# Side-chain changes in a minibinder against a Periweissella phosphoesterase

Target phosphoesterase: MQYVIVSDTHGDRGILVDIFKKYADTATQIFYNGDSELAANDSVFTDVSTVKGNMDFDFDFANEQTYQDDNVTVFQAHGHLLGVNTSLTSLLLRAEEVGANIATFGHTHQLGVEMINGILAINPGSISQPRGQYSRLGGTYVVVTVENDKYKVQYCNRELAPIANLHFSFNR

Starting minibinder: MVDIDKTERIIVIKNKYKDSYTLMFVRKNGSFIPTPGTEIPSEELKEFVEEMRKLGKKVEYVD

Co-folded model of the target and the binder:
Amino acid sequence: MQYVIVSDTHGDRGILVDIFKKYADTATQIFYNGDSELAANDSVFTDVSTVKGNMDFDFDFANEQTYQDDNVTVFQAHGHLLGVNTSLTSLLLRAEEVGANIATFGHTHQLGVEMINGILAINPGSISQPRGQYSRLGGTYVVVTVENDKYKVQYCNRELAPIANLHFSFNR
Amino acid sequence: MVDIDKTERIIVIKNKYKDSYTLMFVRKNGSFIPTPGTEIPSEELKEFVEEMRKLGKKVEYVD
Repeated sequence: MQYVIVSDTHGDRGILVDIFKKYADTATQIFYNGDSELAANDSVFTDVSTVKGNMDFDFDFANEQTYQDDNVTVFQAHGHLLGVNTSLTSLLLRAEEVGANIATFGHTHQLGVEMINGILAINPGSISQPRGQYSRLGGTYVVVTVENDKYKVQYCNRELAPIANLHFSFNR
Repeated sequence: MVDIDKTERIIVIKNKYKDSYTLMFVRKNGSFIPTPGTEIPSEELKEFVEEMRKLGKKVEYVD
């Protein structure tokens, strides 16, 4: 089962079209974690689980989403309303309340993947405006492969290719 | 503070505008988080890598 996570494009519609087209036929679900600066009814978001970021002014975007299938429950939020610049505490409490295995967010533009108390927290970074000590890697997004006993997290670049050695495995 | 006992892999990232590297410490459970103070001067990298490999850590490079 394959899941794709993209965030923080800040008006870069073209890269969303490219990524979403690449994975349309193979991903079980695609997530966009906010700050697109596009309209909530933009056709680019068709079949994409999308949330509102702090730079989105269309109130038809939802502030959170909970996605569930037979394999995962994903809590999705941009994170600006949950204090993610300071800690993941509020994000993880919300994820726990909805029974999530995965909590995914954005806002900080910083890559991060961490298993905390059975919840896999994933920040894909910004595909358009990366920040922090890993920003020299360029823009990023994430592909998650879910297997019976593992999560496999691969960071990918704006060329839609895996970034060498930026993959992380977690027991499930 | 980086816990070497919990570290499995170290990913070395060359800094663009400094003669140094940024180190990403990946835990045995697969986690990584940004950790301040994980930059190393280029002249110290070889000895550091040798020390980490002696401890059984994988050292990998991006760029």

The target site combined strand residues (Gly112 to Met115, Tyr155, His167 to Phe170), loop residues including Gln133, Tyr134, Asn165 and Leu166, and helical Arg136 and Leu137. The binder met it mainly with side chains from its strands.

All structures, and all gains or losses in binding, were computed rather than measured. Each trial was built on the best design so far, the working design. Changes always refer to binder residues.

## Trial 1. p.Asp63Asn

The binder's terminal Asp63 had no steady target contact. This change yielded a predicted binder equivalent to the working design and was not kept. Asn63 only grazed target Ala164, so the charge here probably mattered little.

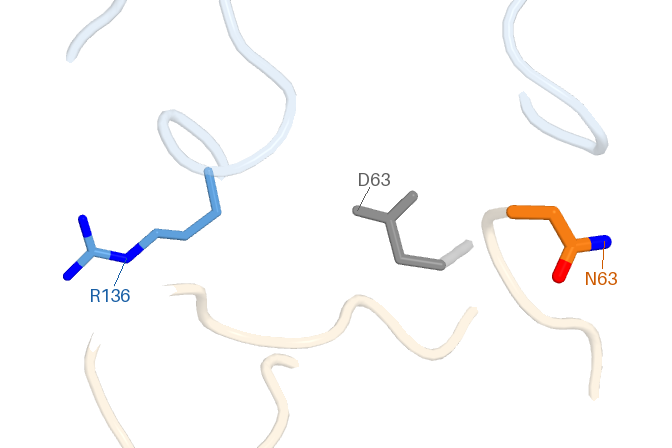
p.Asp63Asn with target Arg136, showing the old side chain in gray, the new in orange and the target in blue. The close-ups each come from a single predicted structure, whose polar contacts are dashed; the text goes by what most predictions agree on, which may be fewer bonds.

## Trial 2. p.Met24Val

Met24, in the binder's second strand, lay against target Tyr134 and Phe168. Valine presumably made the binder inferior to the working design. No reliable pose emerged, but the shorter side chain may have failed to reach both rings.

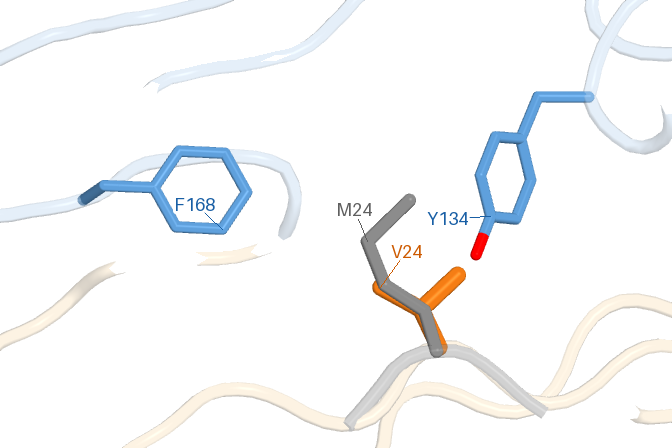
p.Met24Val with target Tyr134 and Phe168.

## Trial 3. p.Met24Ile/p.Gly30Asn/p.Asp63Asn

Met24 touched the two target rings, third-strand Gly30 grazed target Val113 and Phe168 to Phe170, and Asp63 lacked steady contacts. The model expected binding to hold, and the working design stayed.

Ile24 met target Tyr134 and Leu166. Asn30 hydrogen-bonded to the target's Ser169 backbone and rested on Phe170, while Asn63 remained free. Losses elsewhere, at target Asn165 and Gln133, may have offset these gains.

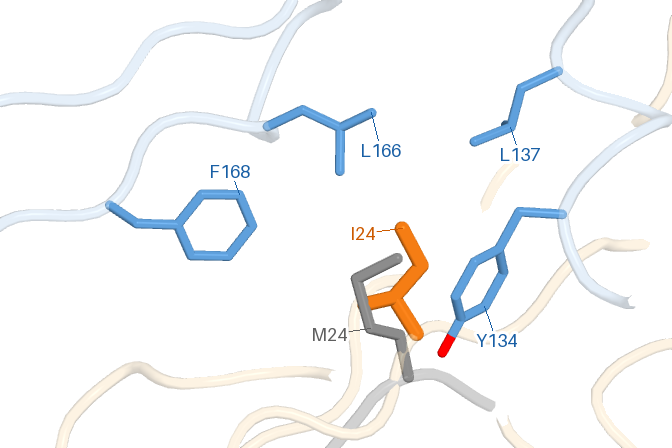
p.Met24Ile with target Tyr134, Leu137, Leu166 and Phe168.

## Trial 4. p.Arg9His/p.Asn29Arg

First-strand Arg9 hydrogen-bonded to the backbone of target Asn165 and His167, while loop residue Asn29 brushed target Met115, Ser169 and Phe170. The changes undermined the predicted interaction, leaving the pose uncertain. Histidine may have been too short to replace arginine's bonds, though Arg29 could also have been responsible.

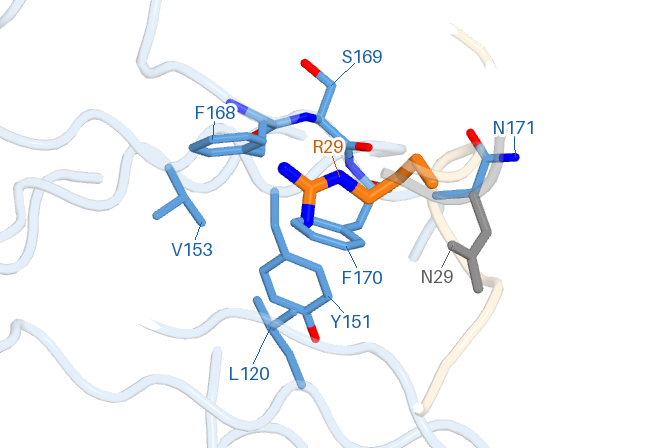
p.Asn29Arg, overlaid on the earlier pose, with target residues including Phe168, Ser169 and Phe170.

## Trial 5. p.Pro34Val/p.Tyr61Phe/p.Val62Gln

Loop residue Pro34 rested on target Tyr134. In the fifth strand, Tyr61 bonded through its backbone to target Asn165, and Val62 touched target Leu137. The changes yielded a looser predicted binder with no dependable pose. Losing proline's rigidity or putting a polar amide against leucine could each have contributed.

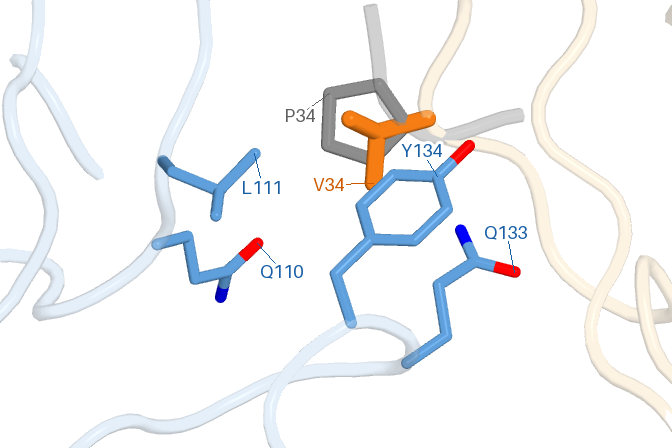
p.Pro34Val with target Gln110, Leu111, Gln133 and Tyr134.

## Trial 6. p.Met24Ile/p.Gly30Ser

Met24 contacted target Tyr134 and Phe168, and Gly30 lay lightly against the target strands. This pair presumably made the binder inferior, and it could not be placed confidently. Since Ile24 had been tolerated in trial 3, either Ser30 fitted poorly or Asn30 had compensated for a cost of isoleucine.

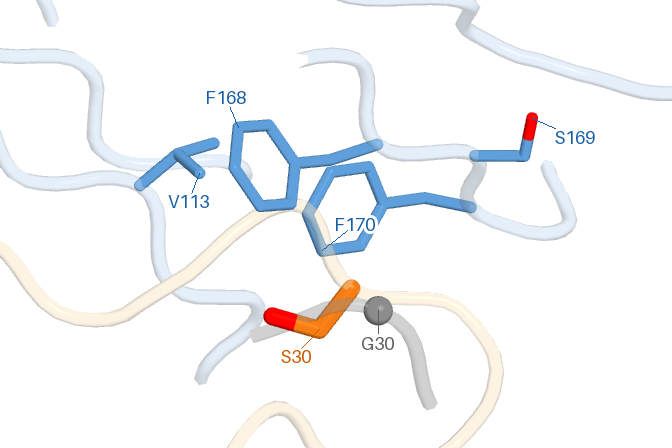
p.Gly30Ser, overlaid on the earlier pose, with target Val113, Phe168, Ser169 and Phe170.

## Trial 7. p.Thr22Asn

Second-strand Thr22 leaned on target Tyr134. The model expected binding to hold, and the change was not kept. Asn22 hydrogen-bonded to the target's Gln133 backbone, and binder Leu23 gained a backbone bond to Tyr134. Polar contacts apparently made up for lost packing.

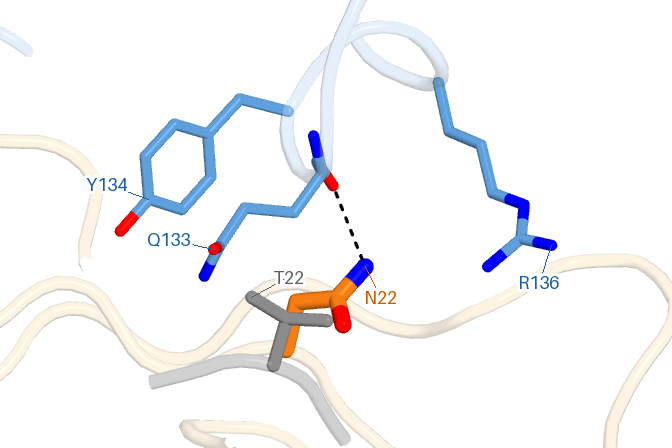
p.Thr22Asn with target Gln133, Tyr134 and Arg136.

## Trial 8. p.Met24Trp

Met24 offered a flexible chain to target Tyr134 and Phe168. Tryptophan undermined the predicted interaction and gave no trustworthy pose. Its rigid rings were probably too bulky. Together with the valine result, this suggested a space suited to a medium-sized hydrophobic residue.

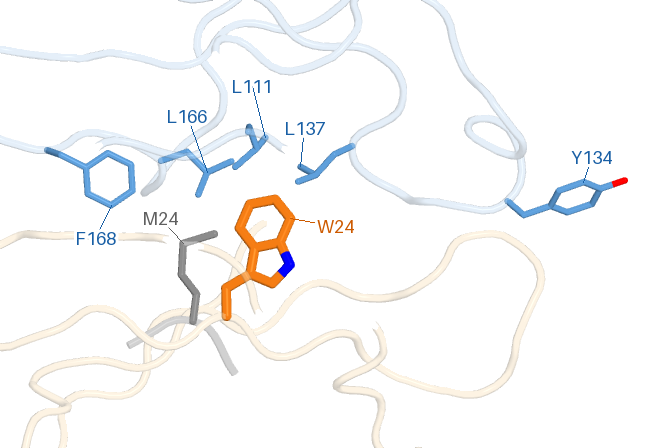
p.Met24Trp with target Leu111, Tyr134, Leu137, Leu166 and Phe168.

## Trial 9. p.Thr22Ala/p.Ile33Arg

Thr22 touched target Tyr134, and loop residue Ile33 lay against target Glu114. The pair yielded a much tighter predicted binder, which became the working design.

Ala22 only grazed target Gln133, Arg33 still lay against Glu114, and binder Val62 gained contact with target Leu166. A positive charge may have suited the acidic glutamate, although no salt bridge appeared, and the smaller alanine may have eased the fit. Neither change was tested alone.

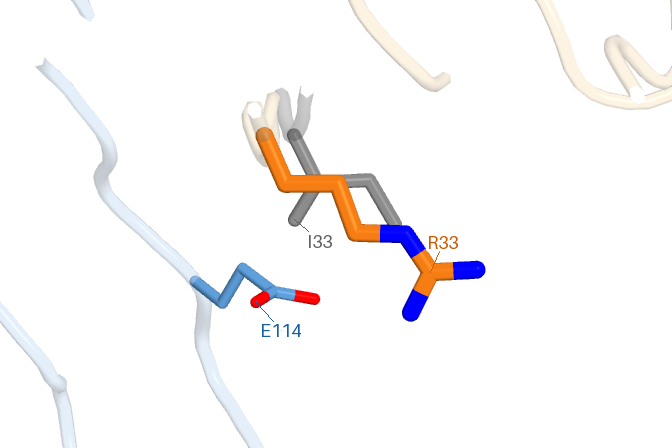
p.Ile33Arg with target Glu114.

## Trial 10. p.Arg9His/p.Ser31Asn

Arg9 bonded to the target backbone at Asn165 and His167. Third-strand Ser31 touched target Glu114 and bonded to the Met115 backbone. The changes presumably made the binder far inferior, with no reliable pose. Backbone hydrogen bonds demand precise reach, and both may have been disturbed. His9 again had a companion change, so its share remained unknown.

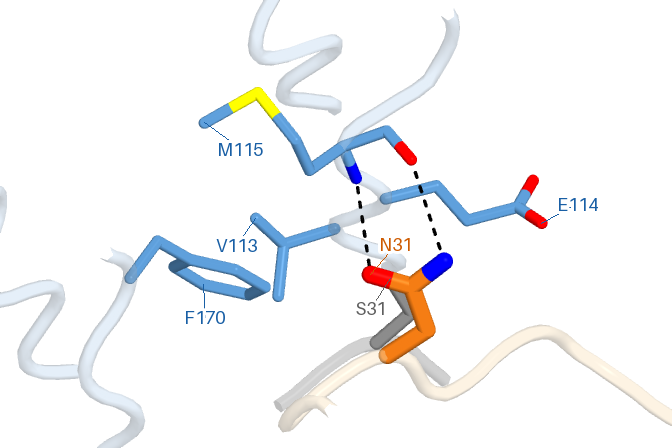
p.Ser31Asn with target Val113, Glu114, Met115 and Phe170.

## Trial 11. p.Asn15Glu/p.Thr35Glu/p.Thr38Ser

First-strand Asn15 rested on target Arg136. Loop residue Thr35, through its backbone, and fourth-strand Thr38 both hydrogen-bonded to target Gln133. The model expected binding to rise, and all three changes were carried forward.

Glu15 added a salt bridge to Arg136, a plausible but unisolated source of the gain. Glu35 kept the backbone bond, Ser38 only brushed Gln133, and binder Leu23 gained a backbone bond to that glutamine.

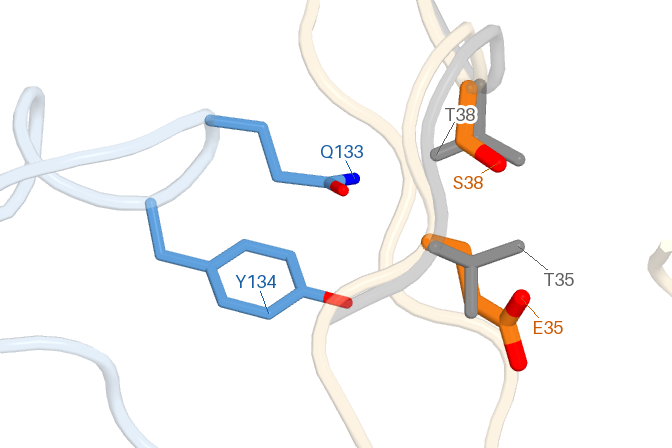
p.Thr35Glu/p.Thr38Ser with target Gln133 and Tyr134.

## Trial 12. p.Pro36Asp

Loop residue Pro36 made only glancing contact with target Gln133. Aspartate reinforced the predicted interaction and joined the working design.

Asp36 itself merely grazed target Tyr134. However, binder Gly37 gained a backbone bond to Tyr134 and Val62 reached target Ile163, while Leu23 and Glu35 lost their bonds to Gln133. Removing proline's constraint may have let the loop settle differently.

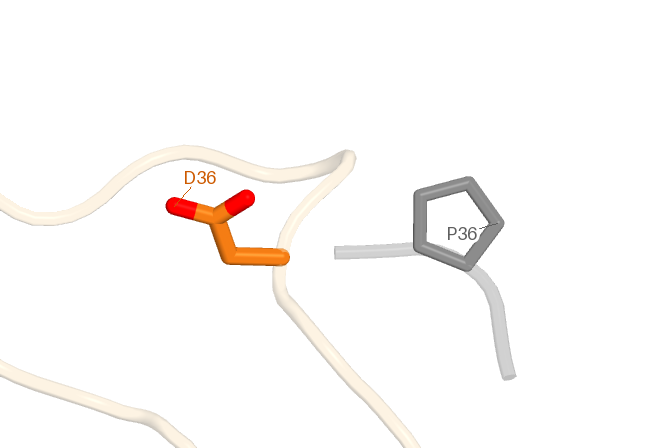
p.Pro36Asp, with the old binder overlaid on the new pose and no target residue near enough to draw.

## Trial 13. p.Glu15Asp/p.Glu60Ile

Glu15 now lay against target Arg136 without the salt bridge, and fifth-strand Glu60 touched target Asn165. The pair yielded an equivalent predicted binder and was not kept. Both replacements retained their partners, which probably explained the tolerance. Binder Val62 traded target Leu137 and Ile163 for Asn165, and Arg9 lost its bond to Asn165.

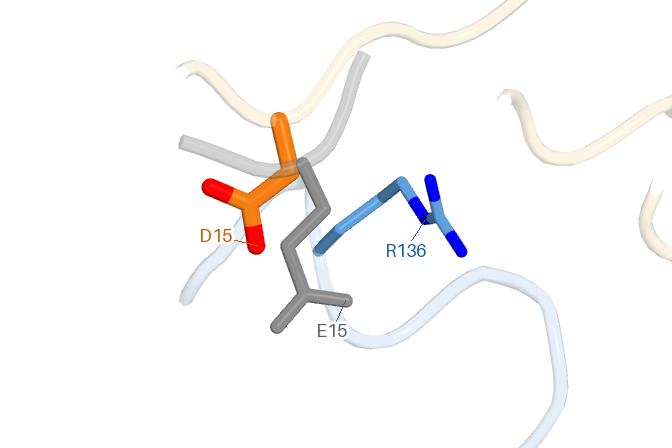
p.Glu15Asp with target Arg136.

## Trial 14. p.Tyr21Glu/p.Gly30Asn/p.Glu39Ser

Second-strand Tyr21 grazed target Arg136, Gly30 brushed the target strands, and fourth-strand Glu39 formed a salt bridge with Arg136. The changes presumably made the binder far inferior, and its pose was uncertain. Asn30 had been tolerated earlier, so suspicion fell on removing the Glu39 charge or the Tyr21 ring, which may have supported the fold.

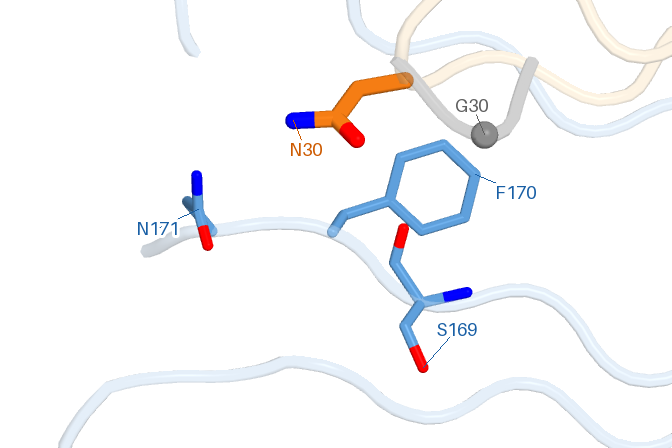
p.Gly30Asn, overlaid on the earlier pose, with target Ser169, Phe170 and Asn171.

## Trial 15. p.Lys18Gln/p.Ser38Arg/p.Glu60Gln

Loop residue Lys18 skimmed target Arg136, Ser38 skimmed target Gln133, and Glu60 touched target Asn165. The model expected binding to hold, so the working design stayed. Gln18 had no steady contact and Arg38 remained peripheral. Gln60 added a hydrogen bond to Asn165 and binder Arg9 gained contact with target Phe168, without evident benefit.

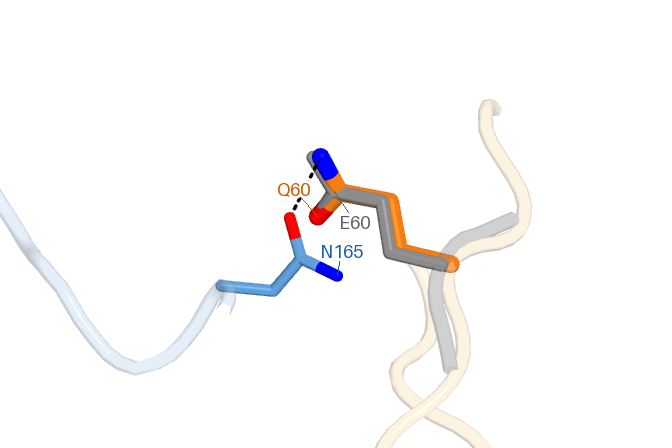
p.Glu60Gln with target Asn165.

## Trial 16. p.Ser20Asn/p.Phe32Lys

Second-strand Ser20 hydrogen-bonded to target Arg136 through both backbone and side chain. Third-strand Phe32 nestled among target Leu111, Gly112, Val113, Tyr134, Tyr155 and Phe168, and paired its backbone with Val113. The changes severely undermined the predicted interaction, leaving no dependable pose. Placing a charge in this hydrophobic pocket was the likeliest cause, though Asn20 may have contributed.

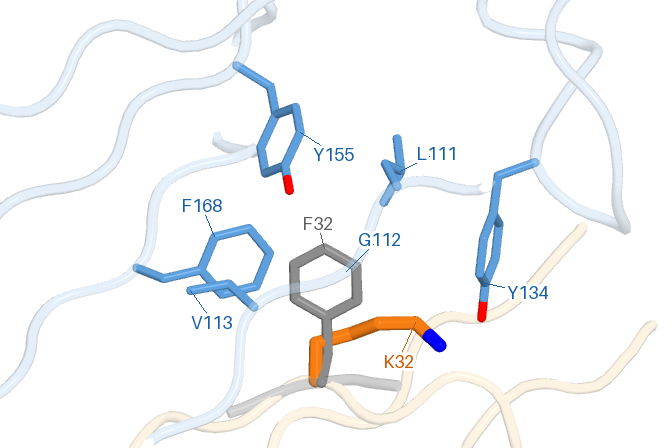
p.Phe32Lys with target Leu111, Gly112, Val113, Tyr134, Tyr155 and Phe168.

## What the target wanted

The best design came from trial 12 and was predicted to bind far better than the start. It carried p.Asn15Glu/p.Thr22Ala/p.Ile33Arg/p.Thr35Glu/p.Pro36Asp/p.Thr38Ser.

Final sequence: MVDIDKTERIIVIKEKYKDSYALMFVRKNGSFRPEDGSEIPSEELKEFVEEMRKLGKKVEYVD

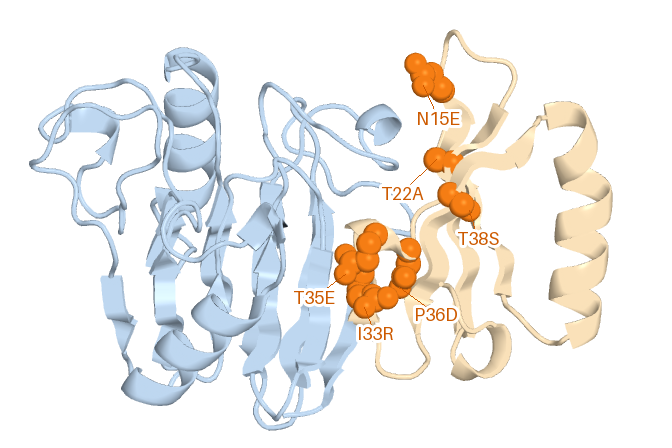
The final complex, with the target pale blue, the binder pale orange and the changed side chains as orange spheres.

The predictions favored a hydrophobic center. Binder Phe32 filled the aromatic pocket, while Met24, Ile11 and Val26 covered target Phe168, and Ile13 and Val62 met target Leu137. Around this center, they favored keeping binder Arg9 and Ser31 for bonds to the target backbone, and Ser20, Glu39 and an acidic residue 15 beside target Arg136. Alanine at 22 with arginine at 33 was favored as a pair, as was aspartate over proline at 36. Binder positions 18, 38, 60 and 63 appeared tolerant.

The clearest choices to avoid were valine or tryptophan at 24. Combined changes also argued, less directly, against a charge at 32, histidine at 9 and removing the acid at 39.